# Fitting an antibody Fv to a YcgL domain

A small protein surface that mixes charged loops with a short helix poses two chemical problems at once. A binder must cover nonpolar patches closely, and it must offer partners to the polar groups it takes out of water. The target here is a YcgL domain-containing protein from Burkholderiales, and the binder is an antibody Fv. All structures and binding effects below are computed predictions, however plausible, and none is a measurement.

Target sequence: MRLDIYRRAESDGKFSYLAVPEARNIPEEATNTDWEVEARAFEIDDNADQLPDYEIDNLTGQLAEKGYAMTALH

Starting design: VH: EVQLQQSGADLVKPGASVKLSCTASGFTSPLYFIHWVKQRPEQGLEWIGRIFPGKSLIKYDPKFQGKATITTDTSSNTAYLQLSSLTSEDTAVYYCASFYISYFNLFQYWGQGTSVTVSS VL: DIQMTQSPASLSASVGETVTITCRASGNADNELAWYQQKQGKSPQLLVYSADKLYDGVPSRFSGSGSGTQYSLKINSLQPEDFGSYYCQHQYGLLWTFGGGTKLEIK

Co-folded model of the target and the binder:
């Protein structure tokens, strides 16, 4: 599948990332921040369930539950 | 070619339960939803709920909570819709519909429909 | 919770006319809107997605438009095979919602 990846700066000098299906709008509940394009049409194996470089876990579960996936914050 | 094959028509008595099936084939990716849609005679389409089989993630329209139960058998690529405590309001054609997760909000593929008739 | 109000509920028109069906969302649908055609006795079929994108194989006389809370399906030069029912559909979060439908009869 193909994803558009966005990033934003966090207050601790780190980034968080947002993955949406290619050409989807950023969901309204996530649009209150300054998202920058990190990658467009990022290709990933349909069997992959994480984006380690973007600290995104449970990728397909998040996409299925809410239509987007975000960096896991612990 | 993607196909959604639904089970045959059912005639059932009030108060009984029925279990409908929808078998998916021809998907080139496991990342798809199965949705259930109700259409009463001469009426519009009503979304019942959906399942994402890969994670067994289920969502219902609140109107169907307690009426409908969606399950899946991933080994056979089959989703099920069980309707409980049947009344005449449950007489309808029930469709399964699907799309890949990357094609969000599109019912691109539709089953042929299963007629359920609830009569005494 | 976004509700879809579709109008008109029924419509009669002559072959060759141009008709417009509208769908109003109770909140911003953000162009996450699809249009379906259902011919009598058949399953629904996708016509338009993302408000204005024509699905593959659909005749160019169909077009979708709109933004925010107001969306329209337009059928130019109505043909006899366009008889049937039309539905808009929106996804809000994890919920899918159909409009009430429009029955199109050709005279």

Numbering runs sequentially along each chain and follows no antibody scheme. Binder residues are labelled heavy or light.

At the start, heavy Phe33, Phe52, Leu57 and Ile101 and light Leu94 gather around the target helix spanning Thr60 to Lys66. Heavy Ser29 and Lys55 reach target Asp46 and Asp49, while light Asp30 and Glu32 meet target Asn25 and Arg24. This design is the current lead as the trials begin.

## Trial 1: heavy F33S, light L94N

Heavy Phe33 and light Leu94 both rest against target Ala64. With these substitutions, predicted affinity is lower, and no reliable pose emerges. Small polar side chains probably make a poor cover for the alanine methyl group.

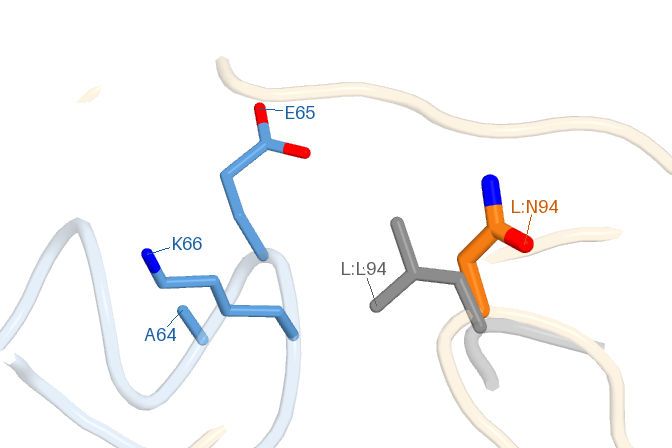
Light L94N near target Ala64, Glu65 and Lys66, overlaid on the earlier pose, with the old side chain gray, the new one orange and target residues blue. In every panel, a dashed line is a polar contact in that particular model; the description keeps to bonds found in a majority of the models.

## Trial 2: heavy I101L/Y103D, light D30K/G93F

Heavy Ile101 lies against target Leu63 and Ala64, and light Asp30 hydrogen-bonds to target Asn25. Heavy Tyr103 and light Gly93 have no consistent partners.

The set is expected to enhance affinity and becomes the current lead. Light Lys30 keeps the backbone bond to Asn25 and forms a salt bridge with target Glu28. Light Phe93 covers target Pro27 and Gly67, heavy Leu101 extends to target Thr60, and heavy Asp103 stays free. Better charge matching and added nonpolar contact may both contribute, although heavy Ser29 and Leu31 lose target Asp46.

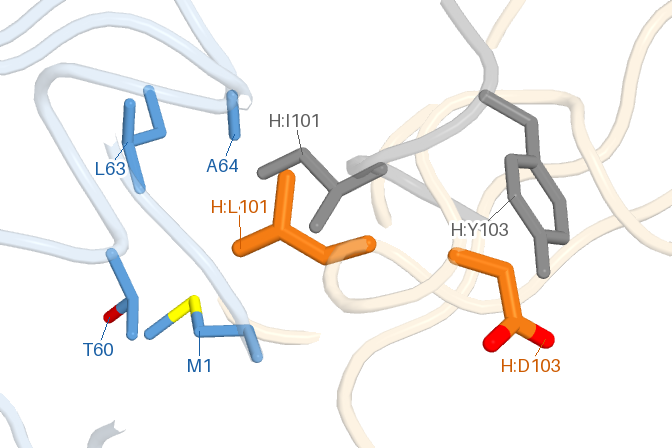
Heavy I101L/Y103D with target Met1, Thr60, Leu63 and Ala64.

## Trial 3: heavy S29R/F104V, light K30Y/F93Y

In the current lead, heavy Ser29 bonds to target Asn47, and heavy Phe104 contacts target Met1, Leu3, Pro21, Arg24 and Leu63. Light Lys30 and Phe93 hold their new contacts.

The variant ranks far lower and cannot be placed with confidence. Tyrosine cannot replace the salt bridge to target Glu28, which is one possible cause.

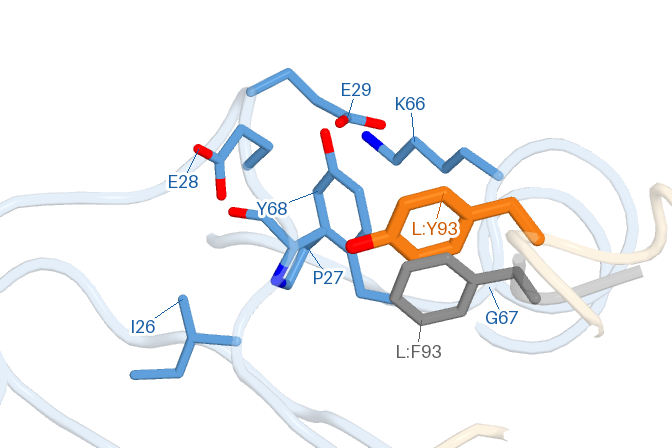
Light F93Y overlaid on the earlier pose, near target Pro27, Glu28 and Gly67.

## Trial 4: heavy G54K/L57I

Heavy Gly54 has no steady contact, while heavy Leu57 leans on target Ala64 and Glu65. Predicted binding is stronger, and this pair is carried into the current lead.

Heavy Ile57 also reaches target Gly61, and heavy Lys54 grazes target Asp46, Asn47 and Thr60. Heavy Ser29 and Leu31 regain Asp46, though heavy Ser102 and Phe104 give up some packing. A closer fit to the helix and a positive charge near an acidic loop are both plausible reasons.

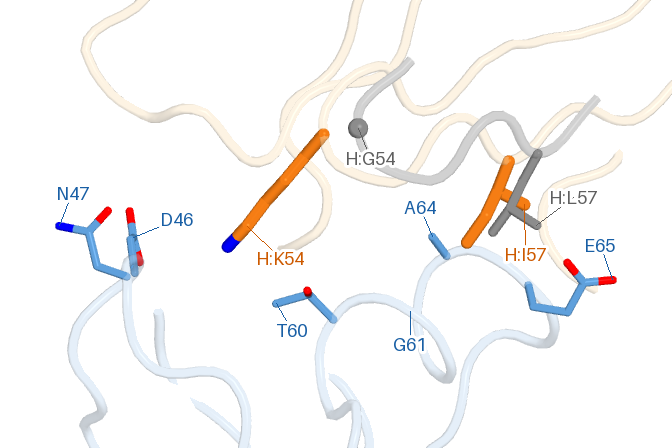
Heavy G54K/L57I with target Asp46, Asn47, Gly61, Ala64 and Glu65.

## Trial 5: heavy K54L/F104G

Heavy Lys54 skims the target's Asp46 loop, and heavy Phe104 now lies against target Arg24. Predicted affinity is essentially unchanged, so the current lead stays.

Heavy Leu54 only brushes target Thr60, heavy Gly104 hardly meets Arg24, and heavy Lys55 gains a hydrogen bond to Thr60. Unless opposing effects cancel, neither the lysine charge nor the aromatic ring is essential.

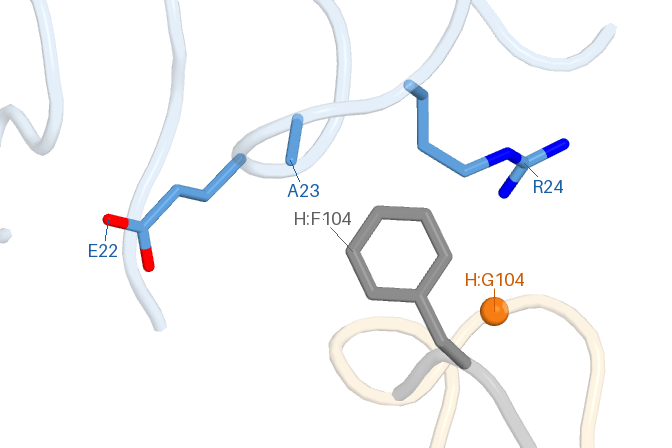
Heavy F104G beside target Glu22, Ala23 and Arg24.

## Trial 6: heavy F33G/R50F/D103M/F104Y

Heavy Phe33 covers target Ala64, and heavy Arg50 bonds to its backbone. Heavy Asp103 and Phe104 sit by target Arg24.

The combination is computed to be highly unfavorable, with no dependable pose. Removing both a ring and a hydrogen-bond donor from around Ala64 may leave the helix poorly supported.

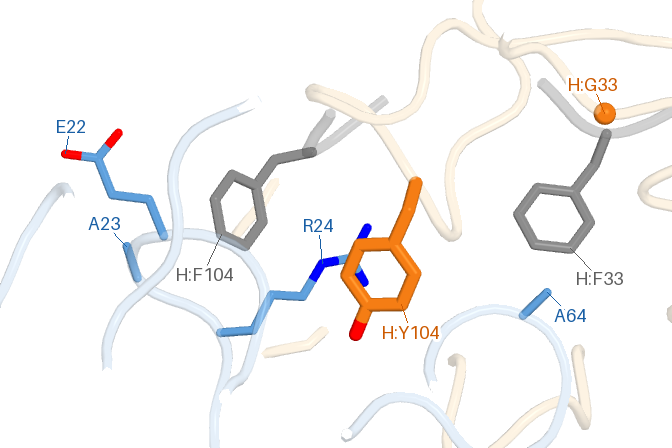
Heavy F33G/F104Y overlaid on the earlier pose, with target Arg24 and Ala64.

## Trial 7: heavy S29R/D103Y, light Y92E/F93D

Heavy Ser29 bonds to target Asp46. Heavy Asp103, light Tyr92 and light Phe93 just reach target Arg24, Glu28 and Lys66, respectively. Predicted binding is much weaker.

Heavy Arg29 forms a salt bridge with Asp46, and heavy Tyr103 finds no partner. Light Glu92 and Asp93, however, land beside target Glu28 and Glu29. Repulsion between these carboxylates likely outweighs any gain from the bridge.

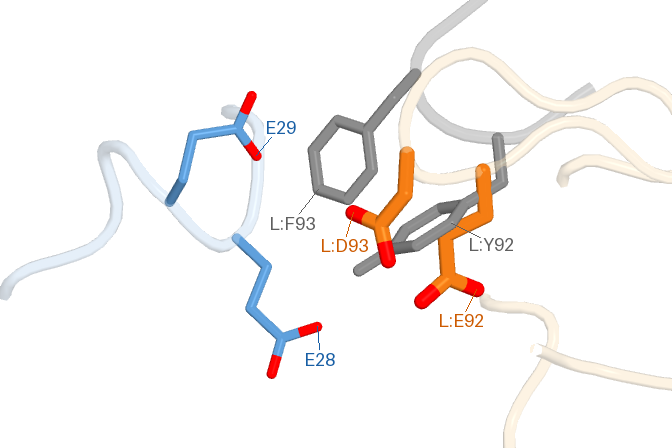
Light Y92E/F93D near target Glu28 and Glu29, with the old binder laid onto the new pose.

## Trial 8: heavy F33L/I57F

Heavy Phe33 meets target Ala64, and heavy Ile57 spans target Gly61, Ala64 and Glu65. The pair is expected to reduce affinity sharply, and its pose is uncertain. Both positions remain hydrophobic, which suggests that shape matters against this helix.

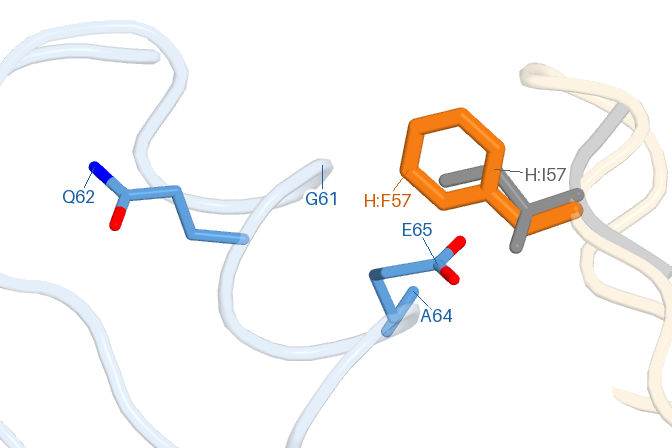
Heavy I57F overlaid on the earlier pose, by target Gly61, Ala64 and Glu65.

## Trial 9: heavy F52L/I57N/D103E/F104Y

Heavy Phe52 covers target Thr60 and Ala64, next to heavy Ile57 on the same helix. Heavy Asp103 and Phe104 adjoin target Arg24. This variant ranks much lower.

Heavy Leu52 loses Thr60, and heavy Asn57 loses target Gly61 while bonding to target Glu65. Heavy Tyr104 retains Arg24, but heavy Glu103 does not. An exposed hydrogen bond is probably poor compensation for the lost packing.

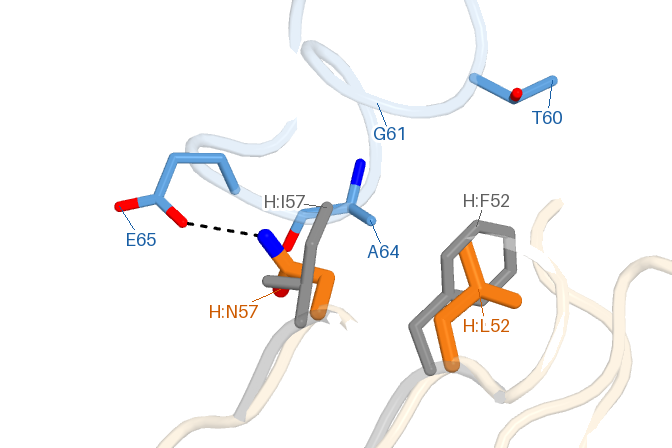
Heavy F52L/I57N with target Thr60, Gly61, Ala64 and Glu65.

## Trial 10: heavy L31Y/K59G/S102L, light E32S

Heavy Leu31 nestles among target Met1, Asp46 and Thr60. Heavy Lys59 grazes target Glu65, heavy Ser102 skims target Met1 and Pro21, and light Glu32 bonds to target Asn25. Predicted affinity is far lower.

Heavy Tyr31 shifts to target Asn47 and Thr60, and heavy Leu102 presses on Met1 and Pro21. Heavy Gly59 and light Ser32 lose contact, and heavy Ser29 releases Asp46. The lost bonds at both edges of the site may outweigh the new contacts.

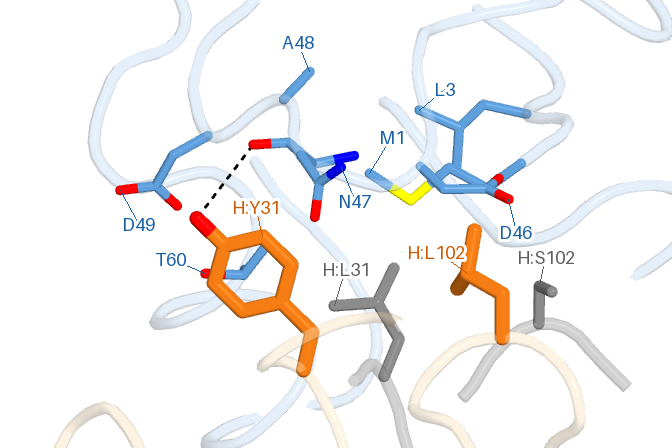
Heavy L31Y/S102L with target Met1, Asp46, Asn47 and Thr60.

## Trial 11: heavy K54R/L101Y

Heavy Lys54 lies loosely by target Asp46, Asn47 and Thr60, while heavy Leu101 sits on target Leu63. The substitutions are computed to be strongly unfavorable.

Heavy Arg54 bonds to the Asn47 backbone, but heavy Tyr101 leaves Leu63 and only brushes target Arg24. Heavy Phe104 moves to target Arg2, and heavy Asp103 approaches the like-charged target Glu43. The tyrosine may be too bulky, displacing its loop.

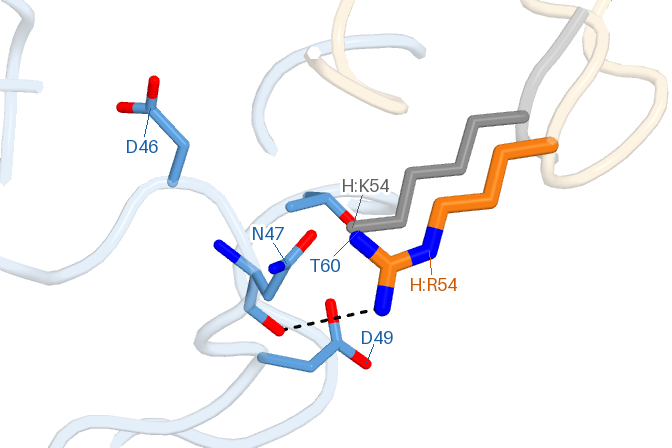
Heavy K54R with target Asp46, Asn47, Asp49 and Thr60.

## Trial 12: heavy L31I/F33L/F52L/L101F

Heavy Leu31, Phe33, Phe52 and Leu101 together cover target Met1, Asp46, Thr60, Leu63 and Ala64. Predicted binding is far weaker, and no convincing complex forms. Each exchange preserves nonpolar character, so altered size and branching are the likely trouble.

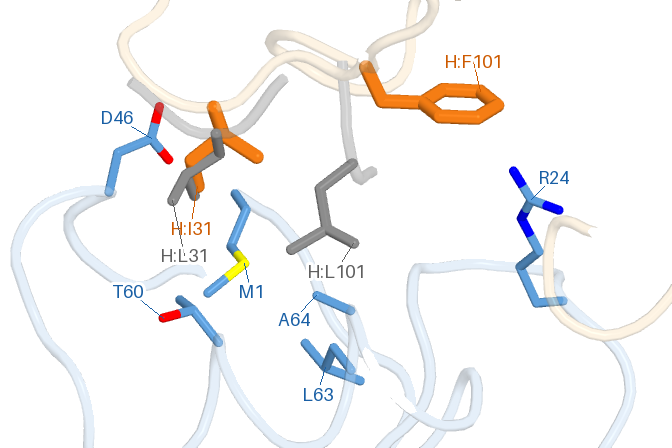
Heavy L31I/L101F overlaid on the earlier pose, with target Met1, Thr60, Leu63 and Ala64.

## Trial 13: heavy S102L, light F93L

Heavy Ser102 has marginal contact with target Met1 and Pro21, as does light Phe93 with target Lys66. The pair is expected to reduce affinity.

Both leucines settle more firmly on those same partners, yet light Lys30 and Glu32 lose their hydrogen bonds to target Asn25. The extra packing may come at the cost of a better polar anchor.

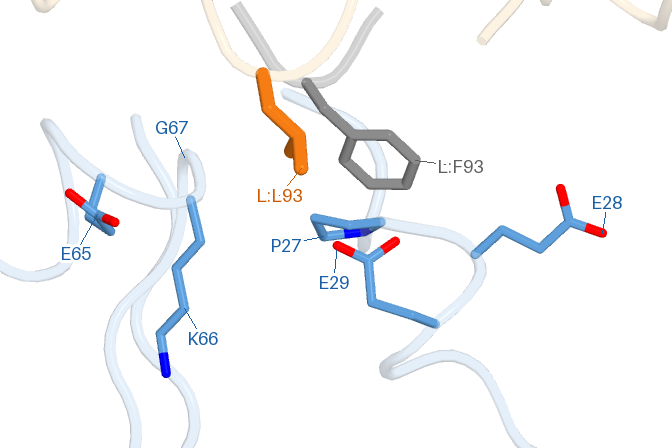
Light F93L near target Pro27, Lys66 and Gly67.

## Trial 14: heavy F33M/L101Y/F104R, light Q91R

Heavy Phe33 and Leu101 contact target Ala64 and Leu63, while heavy Phe104 and light Gln91 border target Arg24. The design ranks far lower and has no trustworthy pose. The new arginines could repel Arg24, and the helix contacts may suffer too.

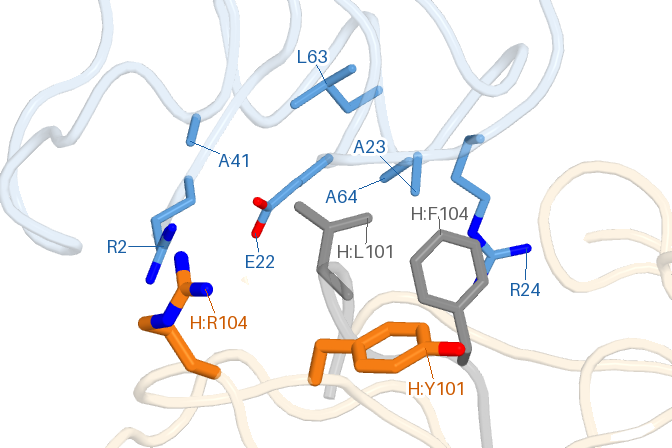
Heavy L101Y/F104R overlaid on the earlier pose, with target Arg24, Leu63 and Ala64.

## Trial 15: heavy F33Y, light K30D/F93G/L94K

Heavy Phe33 rests on target Ala64, and light Lys30 binds target Asn25 and Glu28. Light Phe93 grazes target Lys66, and light Leu94 now lacks a steady partner.

Predicted affinity is much lower, with the pose unresolved. Reversing the charge facing Glu28 probably hurts, though the starting design holds a pose with light Asp30 and Gly93. The added hydroxyl or lysine may therefore also matter.

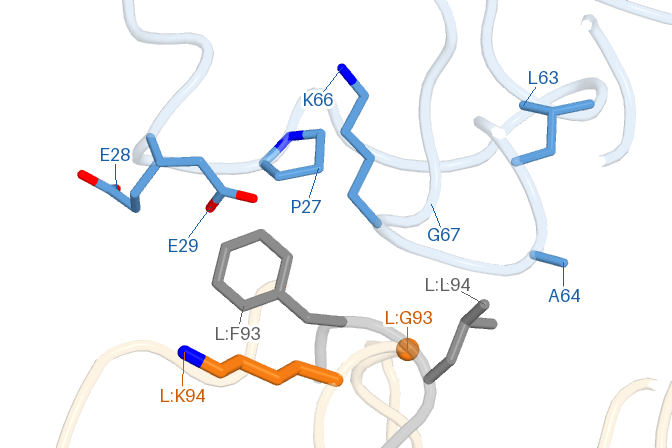
Light F93G/L94K overlaid on the earlier pose, near target Pro27, Ala64 and Lys66.

## Trial 16: heavy K55R/L101Y/F104E, light F93H

Heavy Lys55 bridges to target Asp49, bonds to target Asn58 and lies over target Gly61. Heavy Leu101, heavy Phe104 and light Phe93 meet target Leu63, Arg24 and Lys66, respectively.

This set is computed to be very unfavorable, and no binding orientation stands out. An aromatic ring at heavy position 101 again accompanies a large drop, though the other substitutions could contribute.

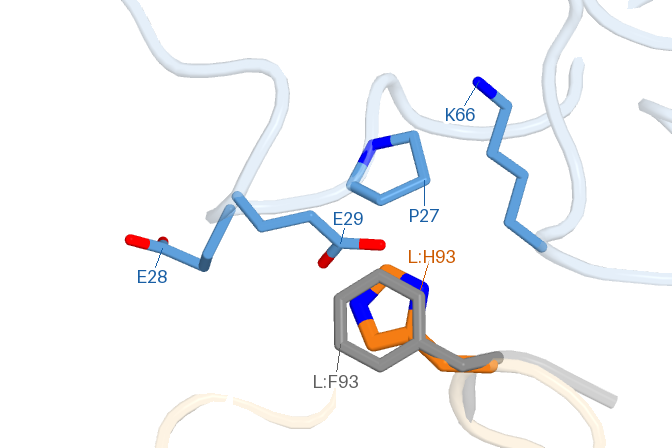
Light F93H overlaid on the earlier pose, near target Pro27, Glu28 and Lys66.

## Trial 17: heavy F99N/D103Q, light Q91Y/W96L

Heavy Phe99 and light Trp96 make no lasting target contact, while heavy Asp103 and light Gln91 just reach target Arg24. The variant ranks higher and becomes the current lead.

The new side chains remain equally peripheral, so their own contacts do not explain the gain. Elsewhere, heavy Leu101 and Phe104 close onto target Ala64, light Glu32 adds a bond to the target Asn25 backbone, and heavy Arg50 releases Ala64. The substitutions may act indirectly by reshaping the loops.

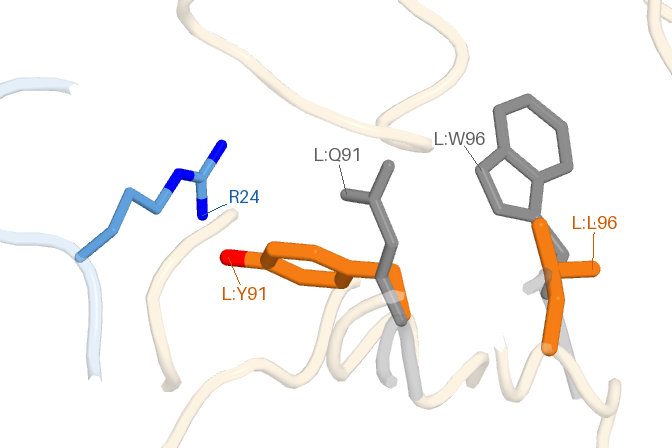
Light Q91Y/W96L with target Arg24.

## The resulting design

The best design overall comes from trial 17. It carries heavy G54K/L57I/F99N/I101L/Y103Q and light D30K/Q91Y/G93F/W96L, ranks far higher than the start, and has a confidently predicted interface.

Final sequence: VH: EVQLQQSGADLVKPGASVKLSCTASGFTSPLYFIHWVKQRPEQGLEWIGRIFPKKSIIKYDPKFQGKATITTDTSSNTAYLQLSSLTSEDTAVYYCASNYLSQFNLFQYWGQGTSVTVSS VL: DIQMTQSPASLSASVGETVTITCRASGNAKNELAWYQQKQGKSPQLLVYSADKLYDGVPSRFSGSGSGTQYSLKINSLQPEDFGSYYCQHYYFLLLTFGGGTKLEIK

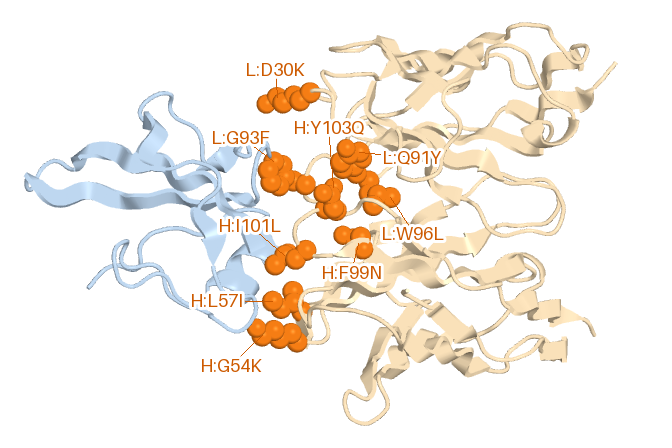
The whole final complex, with the target pale blue, the binder pale orange and side chains that differ from the start as orange spheres.

## What this target wants

The predictions favor a closely fitted nonpolar cover over target Thr60, Gly61, Leu63 and Ala64. This means aromatic rings at heavy Phe33 and Phe52, and branched aliphatic side chains at heavy Leu31, Ile57 and Leu101. Every variant that replaces Phe33 loses a reliable pose, and every one with a ring at position 101 ranks far lower.

Around that center, the models favor matched polar partners. Heavy Lys55 serves target Asp49 and Asn58, and heavy Ser29 bonds to target Asp46. Light Lys30 and Glu32 hold target Asn25, with the lysine also bridging to target Glu28. Light Phe93 adds a flat surface over target Pro27 and Gly67. Heavy positions 54 and 104 appear more forgiving.

The predictions argue against carboxylates near target Glu28 and Glu29, against reshaping the side chains that cover the helix, and against added packing that costs the bonds to Asn25. Because every trial combines substitutions, these preferences for individual positions remain inferences.